# Mutating an antibody interface with a Herbaspirillum DUF1488 protein

The starting design is an antibody Fv, made of heavy-chain (HC) and light-chain (LC) variable domains, set against a DUF1488 domain-containing protein from Herbaspirillum.

Target sequence: MDIEVMGQYEIVLEAFSNLSNTGWMPFVTIYRGRSSSRRSICVVQRQRVETNLPAHSREQAIEAARAFAAQRIGNGRL

Starting design: VH: EVQLVESGGGLVQPGGSLRLSCAASGFTFSKRFMNWVRQAPGKGLEWVSYILPSGRFTYYADSVKGRFTISRDNAKNSLYLQMNSLRAEDTAVYYCARDHGSVGSYDSPYYFDYWGQGTLVTVSS VL: DIVMTQSPLSLPVTPGEPASISCRSSQSDLAELLYLFLDWYLQKPGQSPQLLIYLASKRASGVPDRFSGSGSGTDFTLKISRVEAEDVGVYYCMQSLRGRTFGQGTRLEIK

Residues are numbered sequentially along each chain, rather than by an antibody numbering scheme. Those marked HC or LC belong to the binder. All structures and outcomes here come from computation, not from experiment.

CDR-H2 lies against target I3, E10 and Y31 on the strands and reaches S40 in a loop. CDR-H3 meets the target's N-terminal M1, along with E14 and the helix residue R58. CDR-L1 covers a hydrophobic patch around target F16, M25 and F27, while CDR-L3 hydrogen bonds to target Q45 and R46. Each step mutates the best design so far and is compared with it.

## Step 1: HC F57H

HC F57, in CDR-H2, lies against target E10, Y31, R32, G33 and S40. The F57H variant is predicted to bind less avidly than the starting design and is set aside. Its position on the target is uncertain, but histidine is smaller and more polar, so it may cover this broad surface poorly.

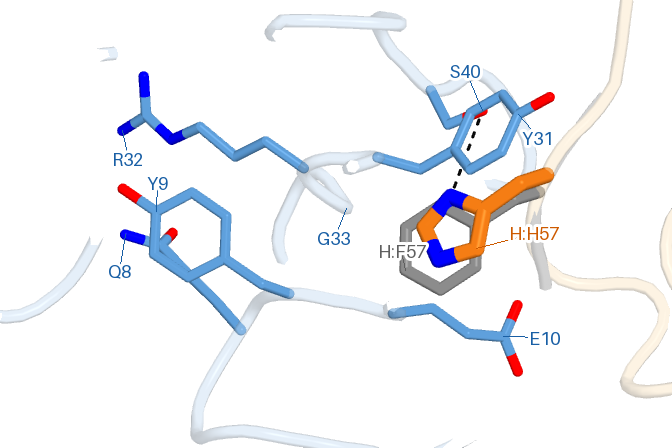
HC F57H near target E10, Y31 and S40, with the old side chain gray, the new one orange and target residues blue. The close-ups each come from a single predicted structure, whose polar contacts are dashed; the text follows the consensus of the predictions, so the two can differ.

## Step 2: HC S108D

HC S108, in CDR-H3, hydrogen bonds to the backbone of target M1. With S108D, the prediction is no real change in binding, so serine stays. Aspartate only grazes target F16, and LC R98 gains a hydrogen bond to the target R46 backbone. The bond to M1 appears dispensable, or its loss is offset.

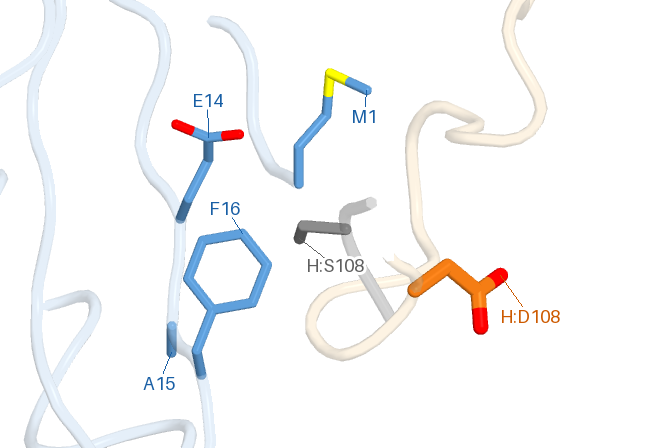
HC S108D with target M1, E14, A15 and F16.

## Step 3: LC Y35P

LC Y35, in CDR-L1, rests against target L19. Where Y35P is made, predicted affinity slips, and tyrosine is kept. No reliable pose emerges. Proline removes the aromatic surface and constrains the backbone, which could disturb the neighboring contacts of LC L36 and F37.

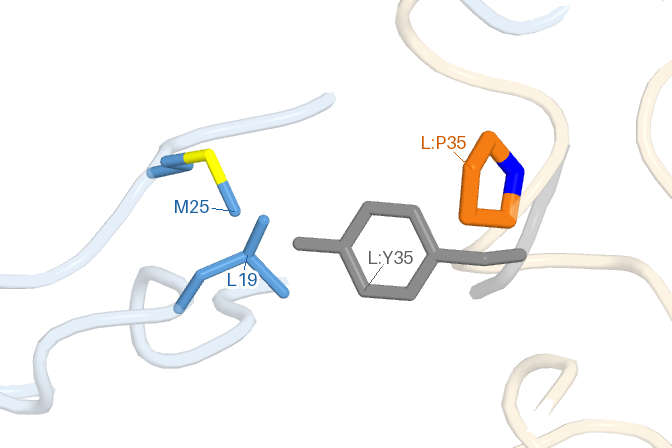
LC Y35P with target L19 and M25.

## Step 4: HC Y106R

HC Y106, in CDR-H3, touches target W24 and R58, and its backbone hydrogen bonds to R58. Under Y106R, computed affinity holds steady, and the mutation is not adopted. Arginine still meets R58 and forms a salt bridge with target E59. An exposed salt bridge often gains little over hydration, so this may be an even trade.

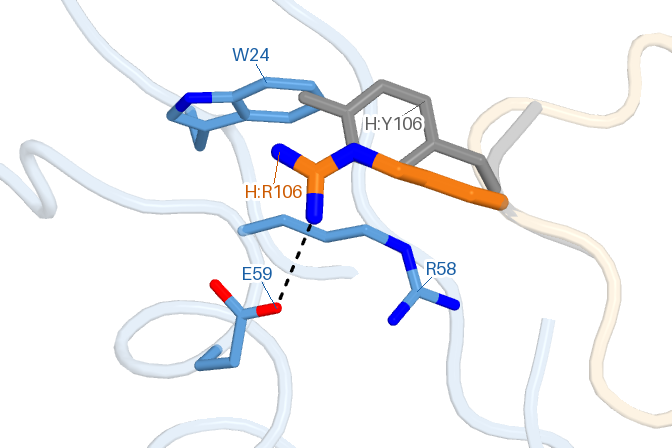
HC Y106R with target W24, R58 and E59.

## Step 5: HC L52I

HC L52, in CDR-H2, sits against the ring of target Y31. The predicted affinity with L52I trails far behind that of the starting design, so leucine remains. The complex cannot be placed with confidence. Isoleucine is the same size but branches closer to the backbone, suggesting that this site depends on shape as well as hydrophobicity.

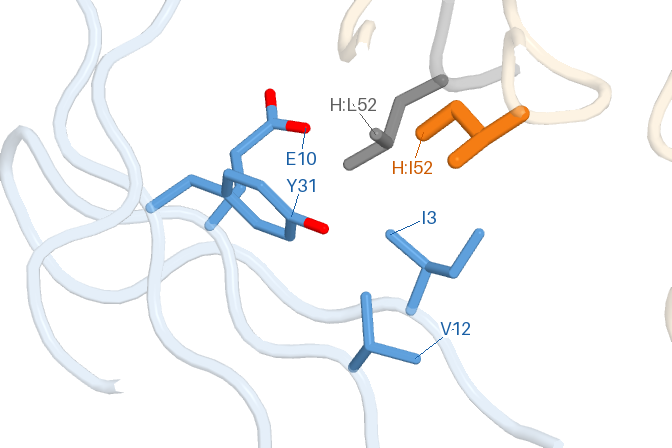
HC L52I with target I3, E10, V12 and Y31.

## Step 6: LC L36W

LC L36 nestles among target F16, M25 and F27. The predicted effect of L36W is weaker binding, and it is dropped. With no trustworthy pose to inspect, one plausible reading is that tryptophan is too bulky for a patch that leucine already fits.

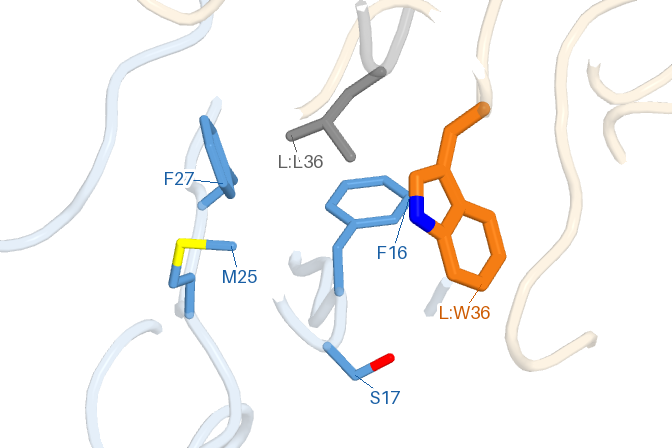
LC L36W with target F16, S17, M25 and F27.

## Step 7: HC L52Y + HC Y110N

HC L52 contacts target Y31. HC Y110, in CDR-H3, lies against target M1, E14 and R46 and hydrogen bonds to E14. The double variant is expected to bind less avidly than the starting design and is not kept. Its pose is unresolved, and this step alone cannot divide the effect between the two mutations.

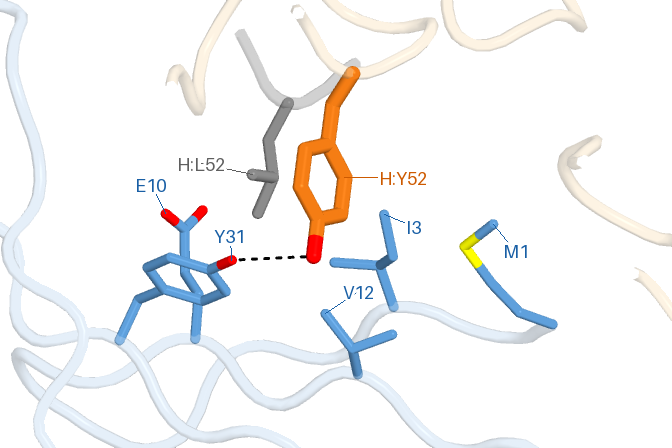
HC L52Y with target M1, I3, E10, V12 and Y31.

## Step 8: HC F57L

This step returns to HC F57 and its contacts around target Y31 and S40. For F57L, the prediction is much worse binding, so phenylalanine stays. Again the pose is uncertain. Neither a polar ring nor an aliphatic side chain substitutes, which suggests a need for a flat, nonpolar face.

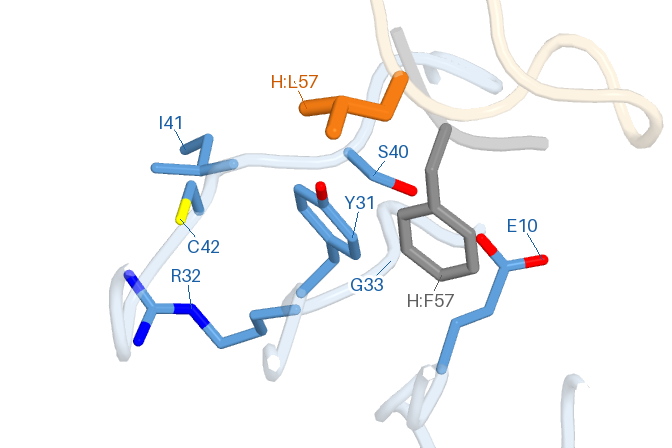
HC F57L with target E10, Y31, R32, G33 and S40.

## Step 9: HC P53T + LC F37W

HC P53 touches target I3, while LC F37 lies against target F16 and R46. When both are mutated, modelled affinity falls, and the pair is discarded. There is no dependable structure to interpret. Threonine might loosen CDR-H2, or tryptophan might crowd its neighbors, but neither is tested alone.

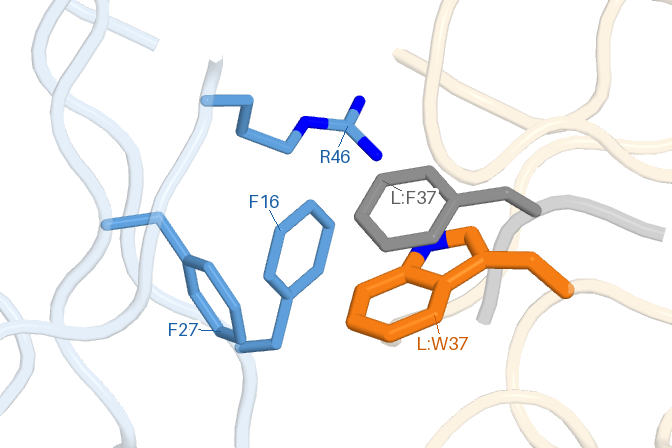
LC F37W with target F16, F27 and R46.

## Step 10: HC V103I + LC L36W

HC V103, in CDR-H3, contacts target I3, and LC L36 occupies the hydrophobic patch. Under V103I + L36W, predicted affinity goes down, and neither is retained. The pose is again unclear. L36W alone produced a loss in step 6 and could explain this one, leaving the effect of V103I unknown.

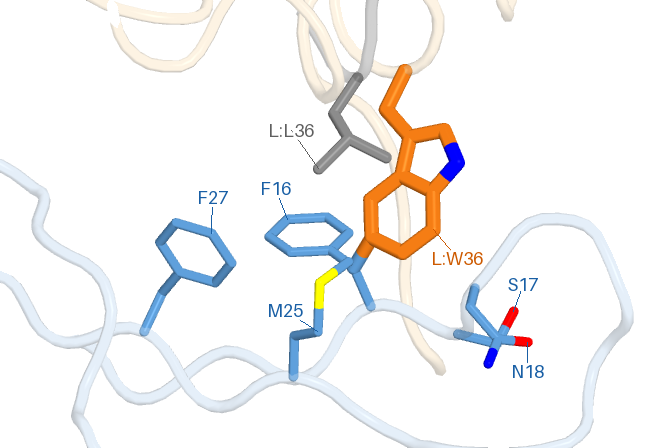
LC L36W with target F16, S17, N18, M25 and F27.

## Step 11: HC Y110N

The ring of HC Y110 meets target M1, E14 and R46, and this time it is the only side chain changed. The predicted affinity conferred by Y110N far exceeds that of the starting design, making this the best design so far.

Asparagine hydrogen bonds to target R46, and HC P109 now meets target F16. LC R98 trades its hydrogen bond to target Q45 for one to the R46 backbone, while HC S108 loses its bond to target M1. A compact polar side chain probably suits this charged spot and lets the loop settle. The result also points to L52Y as the liability in step 7.

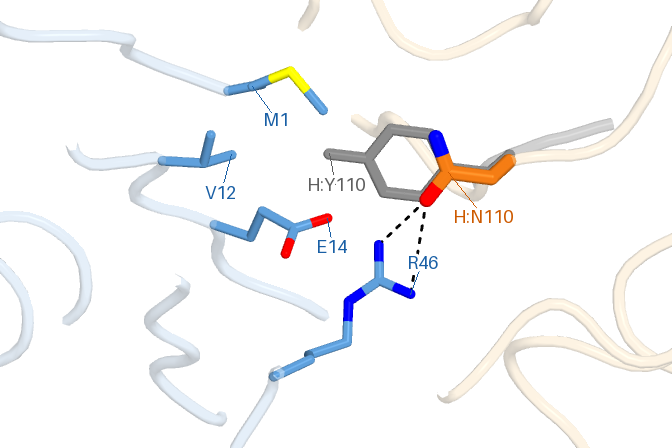
HC Y110N with target M1, V12, E14 and R46.

## Step 12: HC R56T

HC R56, in CDR-H2, only brushes target V5, E10 and S40. The computed effect of R56T is weaker binding, so arginine is kept. Threonine does hydrogen bond to E10, and the contacts do not explain the loss. Arginine's positive charge may attract that glutamate even without close contact.

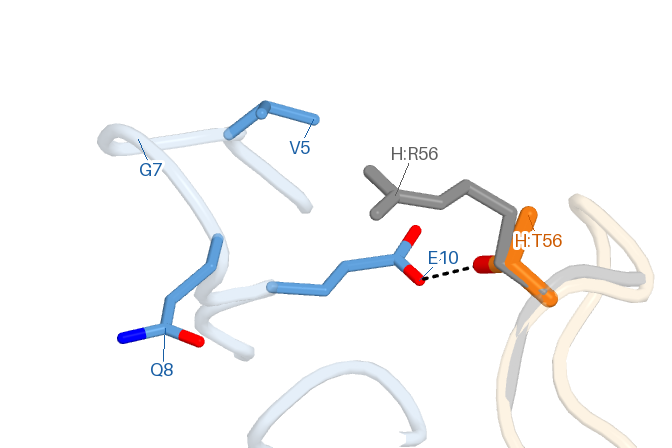
HC R56T with target V5, G7, Q8 and E10.

## Step 13: HC G104W + HC S108V

HC G104 forms a backbone-to-backbone hydrogen bond with target M1, which HC S108 also touches. This variant is predicted to bind far less avidly than the best design so far and is rejected. Tryptophan finds no stable contact, valine merely skims target F16, and HC F33 loses target I3. Replacing glycine may distort the loop beside M1, although valine could share the blame.

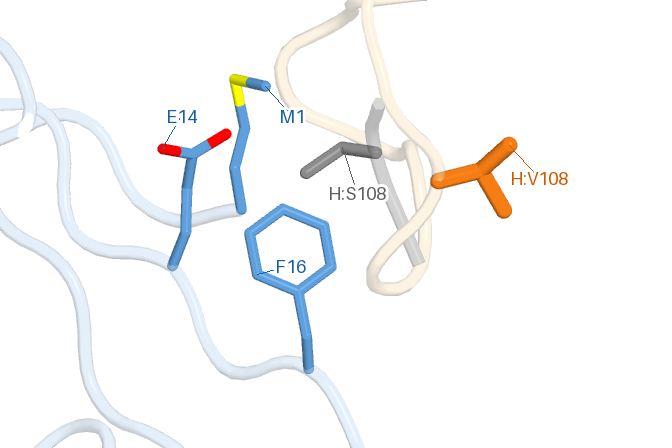
HC S108V with target M1, E14 and F16.

## Step 14: HC S54G + HC Y59Q

In CDR-H2, HC S54 hydrogen bonds to target E10, and HC Y59 lightly touches target C42 and Q45. The expectation for S54G + Y59Q is essentially unchanged binding, and the pair is not carried forward. Neither new residue holds a steady contact, so both original side chains seem to contribute little.

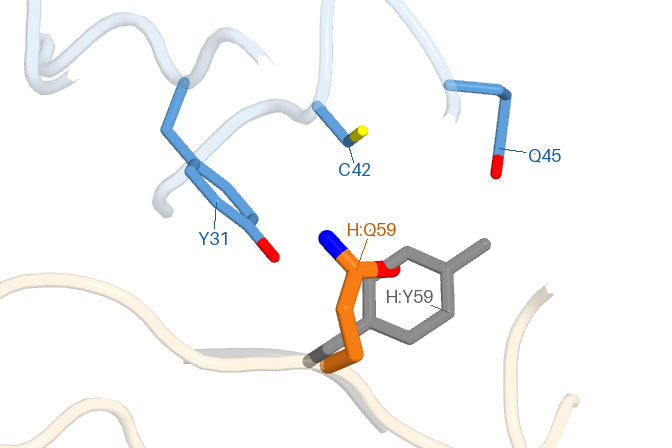
HC Y59Q with target Y31, C42 and Q45.

## Step 15: LC L33Y

LC L33, in CDR-L1, rests against target F27 and R48. With L33Y, predicted affinity climbs, and the mutation joins HC Y110N in the best design so far. Tyrosine keeps those contacts, reaches target M25 and hydrogen bonds to R48. A ring with a polar tip seems well matched to the border between a hydrophobic patch and a charged residue.

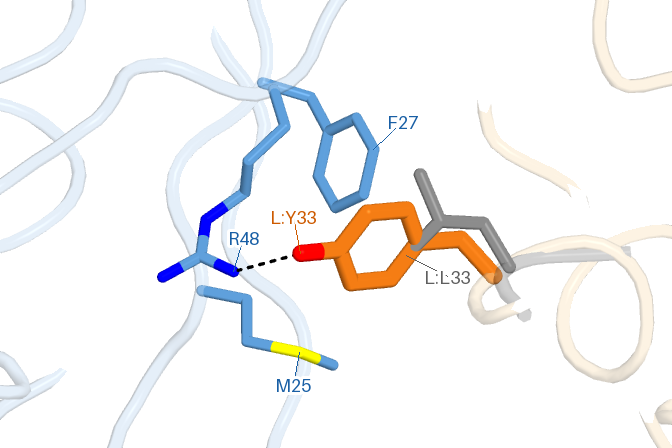
LC L33Y with target M25, F27 and R48.

## Step 16: HC G101R + HC Y106S

In CDR-H3, HC G101 makes only glancing contact with target M1, while HC Y106 lies against target R58 and hydrogen bonds to it through the backbone. Under G101R + Y106S, computed affinity goes up, and both are carried forward.

Arginine lies along M1 and forms a salt bridge with target E14, despite the nearby positive charge of target R46. Serine retains contact with R58. HC S108 shifts to target A15 and F16, and HC F33 reaches target V12. The salt bridge is a plausible source of the gain, but neither mutation is isolated.

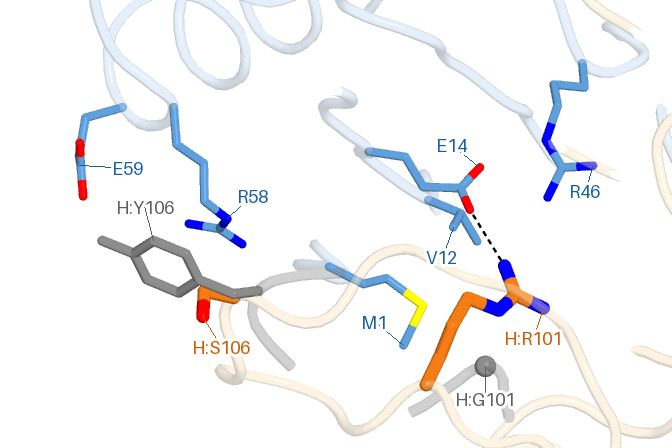
HC G101R + HC Y106S with target M1, V12, E14, R46, R58 and E59.

## Step 17: LC L97F

LC L97, in CDR-L3, hydrogen bonds to target R46 through its backbone. The predicted affinity with L97F about equals that of the best design so far, so leucine stays. Phenylalanine keeps the bond and adds contact with target F27 and R46, and LC E32 forms a salt bridge with target R48. However, LC Y33 loses target M25 and its hydrogen bond to R48, so gains and losses may cancel.

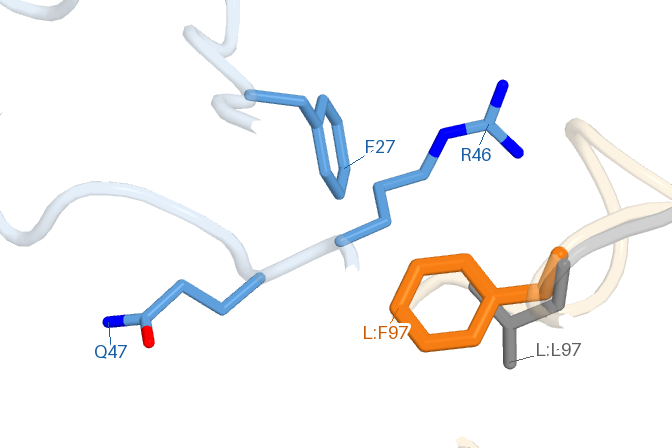
LC L97F with target F27, R46 and Q47.

## Step 18: HC S106K

HC S106 sits against target R58. The expected effect of S106K is binding that is neither stronger nor weaker, and serine is retained. Lysine also touches R58. Together with step 4, this suggests that the position tolerates quite different side chains.

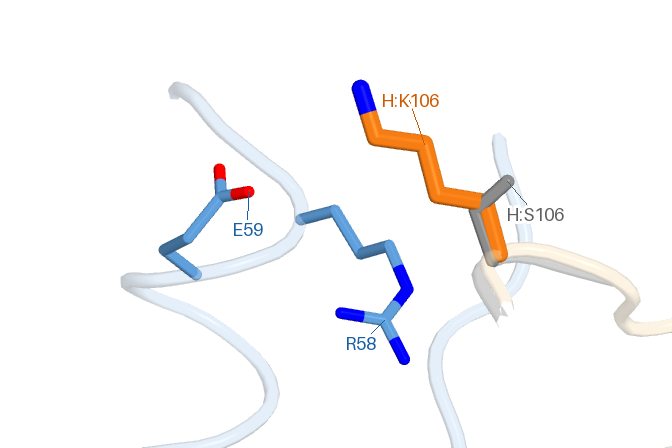
HC S106K with target R58 and E59.

## The final design

The best design overall comes from step 16 and carries HC G101R + Y106S + Y110N and LC L33Y. It is predicted to bind far more strongly than the starting design, with a confidently modelled interface.

Final design: VH: EVQLVESGGGLVQPGGSLRLSCAASGFTFSKRFMNWVRQAPGKGLEWVSYILPSGRFTYYADSVKGRFTISRDNAKNSLYLQMNSLRAEDTAVYYCARDHRSVGSSDSPNYFDYWGQGTLVTVSS VL: DIVMTQSPLSLPVTPGEPASISCRSSQSDLAEYLYLFLDWYLQKPGQSPQLLIYLASKRASGVPDRFSGSGSGTDFTLKISRVEAEDVGVYYCMQSLRGRTFGQGTRLEIK

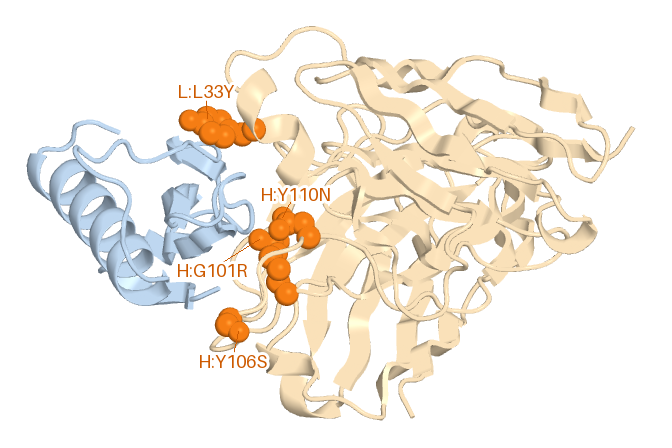
The final complex, with the target pale blue, the binder pale orange and side chains that differ from the start as orange spheres.

## What this target wants from a binder

Around target Y31, the predictions favor leucine at HC 52 and phenylalanine at HC 57, where even conservative replacements fare badly. They also favor arginine at HC 56, which forms a salt bridge with target E10 in the final model.

Near target E14 and R46, they favor a small polar residue at HC 110, where asparagine ends up hydrogen bonding to both. Arginine at HC 101 and serine at HC 106 are supported as a pair. Glycine at HC 104 is the cautious choice for preserving the backbone bond to target M1.

At the hydrophobic patch of target F16, M25 and F27, the predictions favor leucine at LC 36 and tyrosine at LC 33, with LC Y35 kept beside target L19. They argue against tryptophan at LC 36 and proline at LC 35. Extra contacts from HC 106 or LC 97 bring no predicted gain, so a new interaction should be weighed against those it displaces.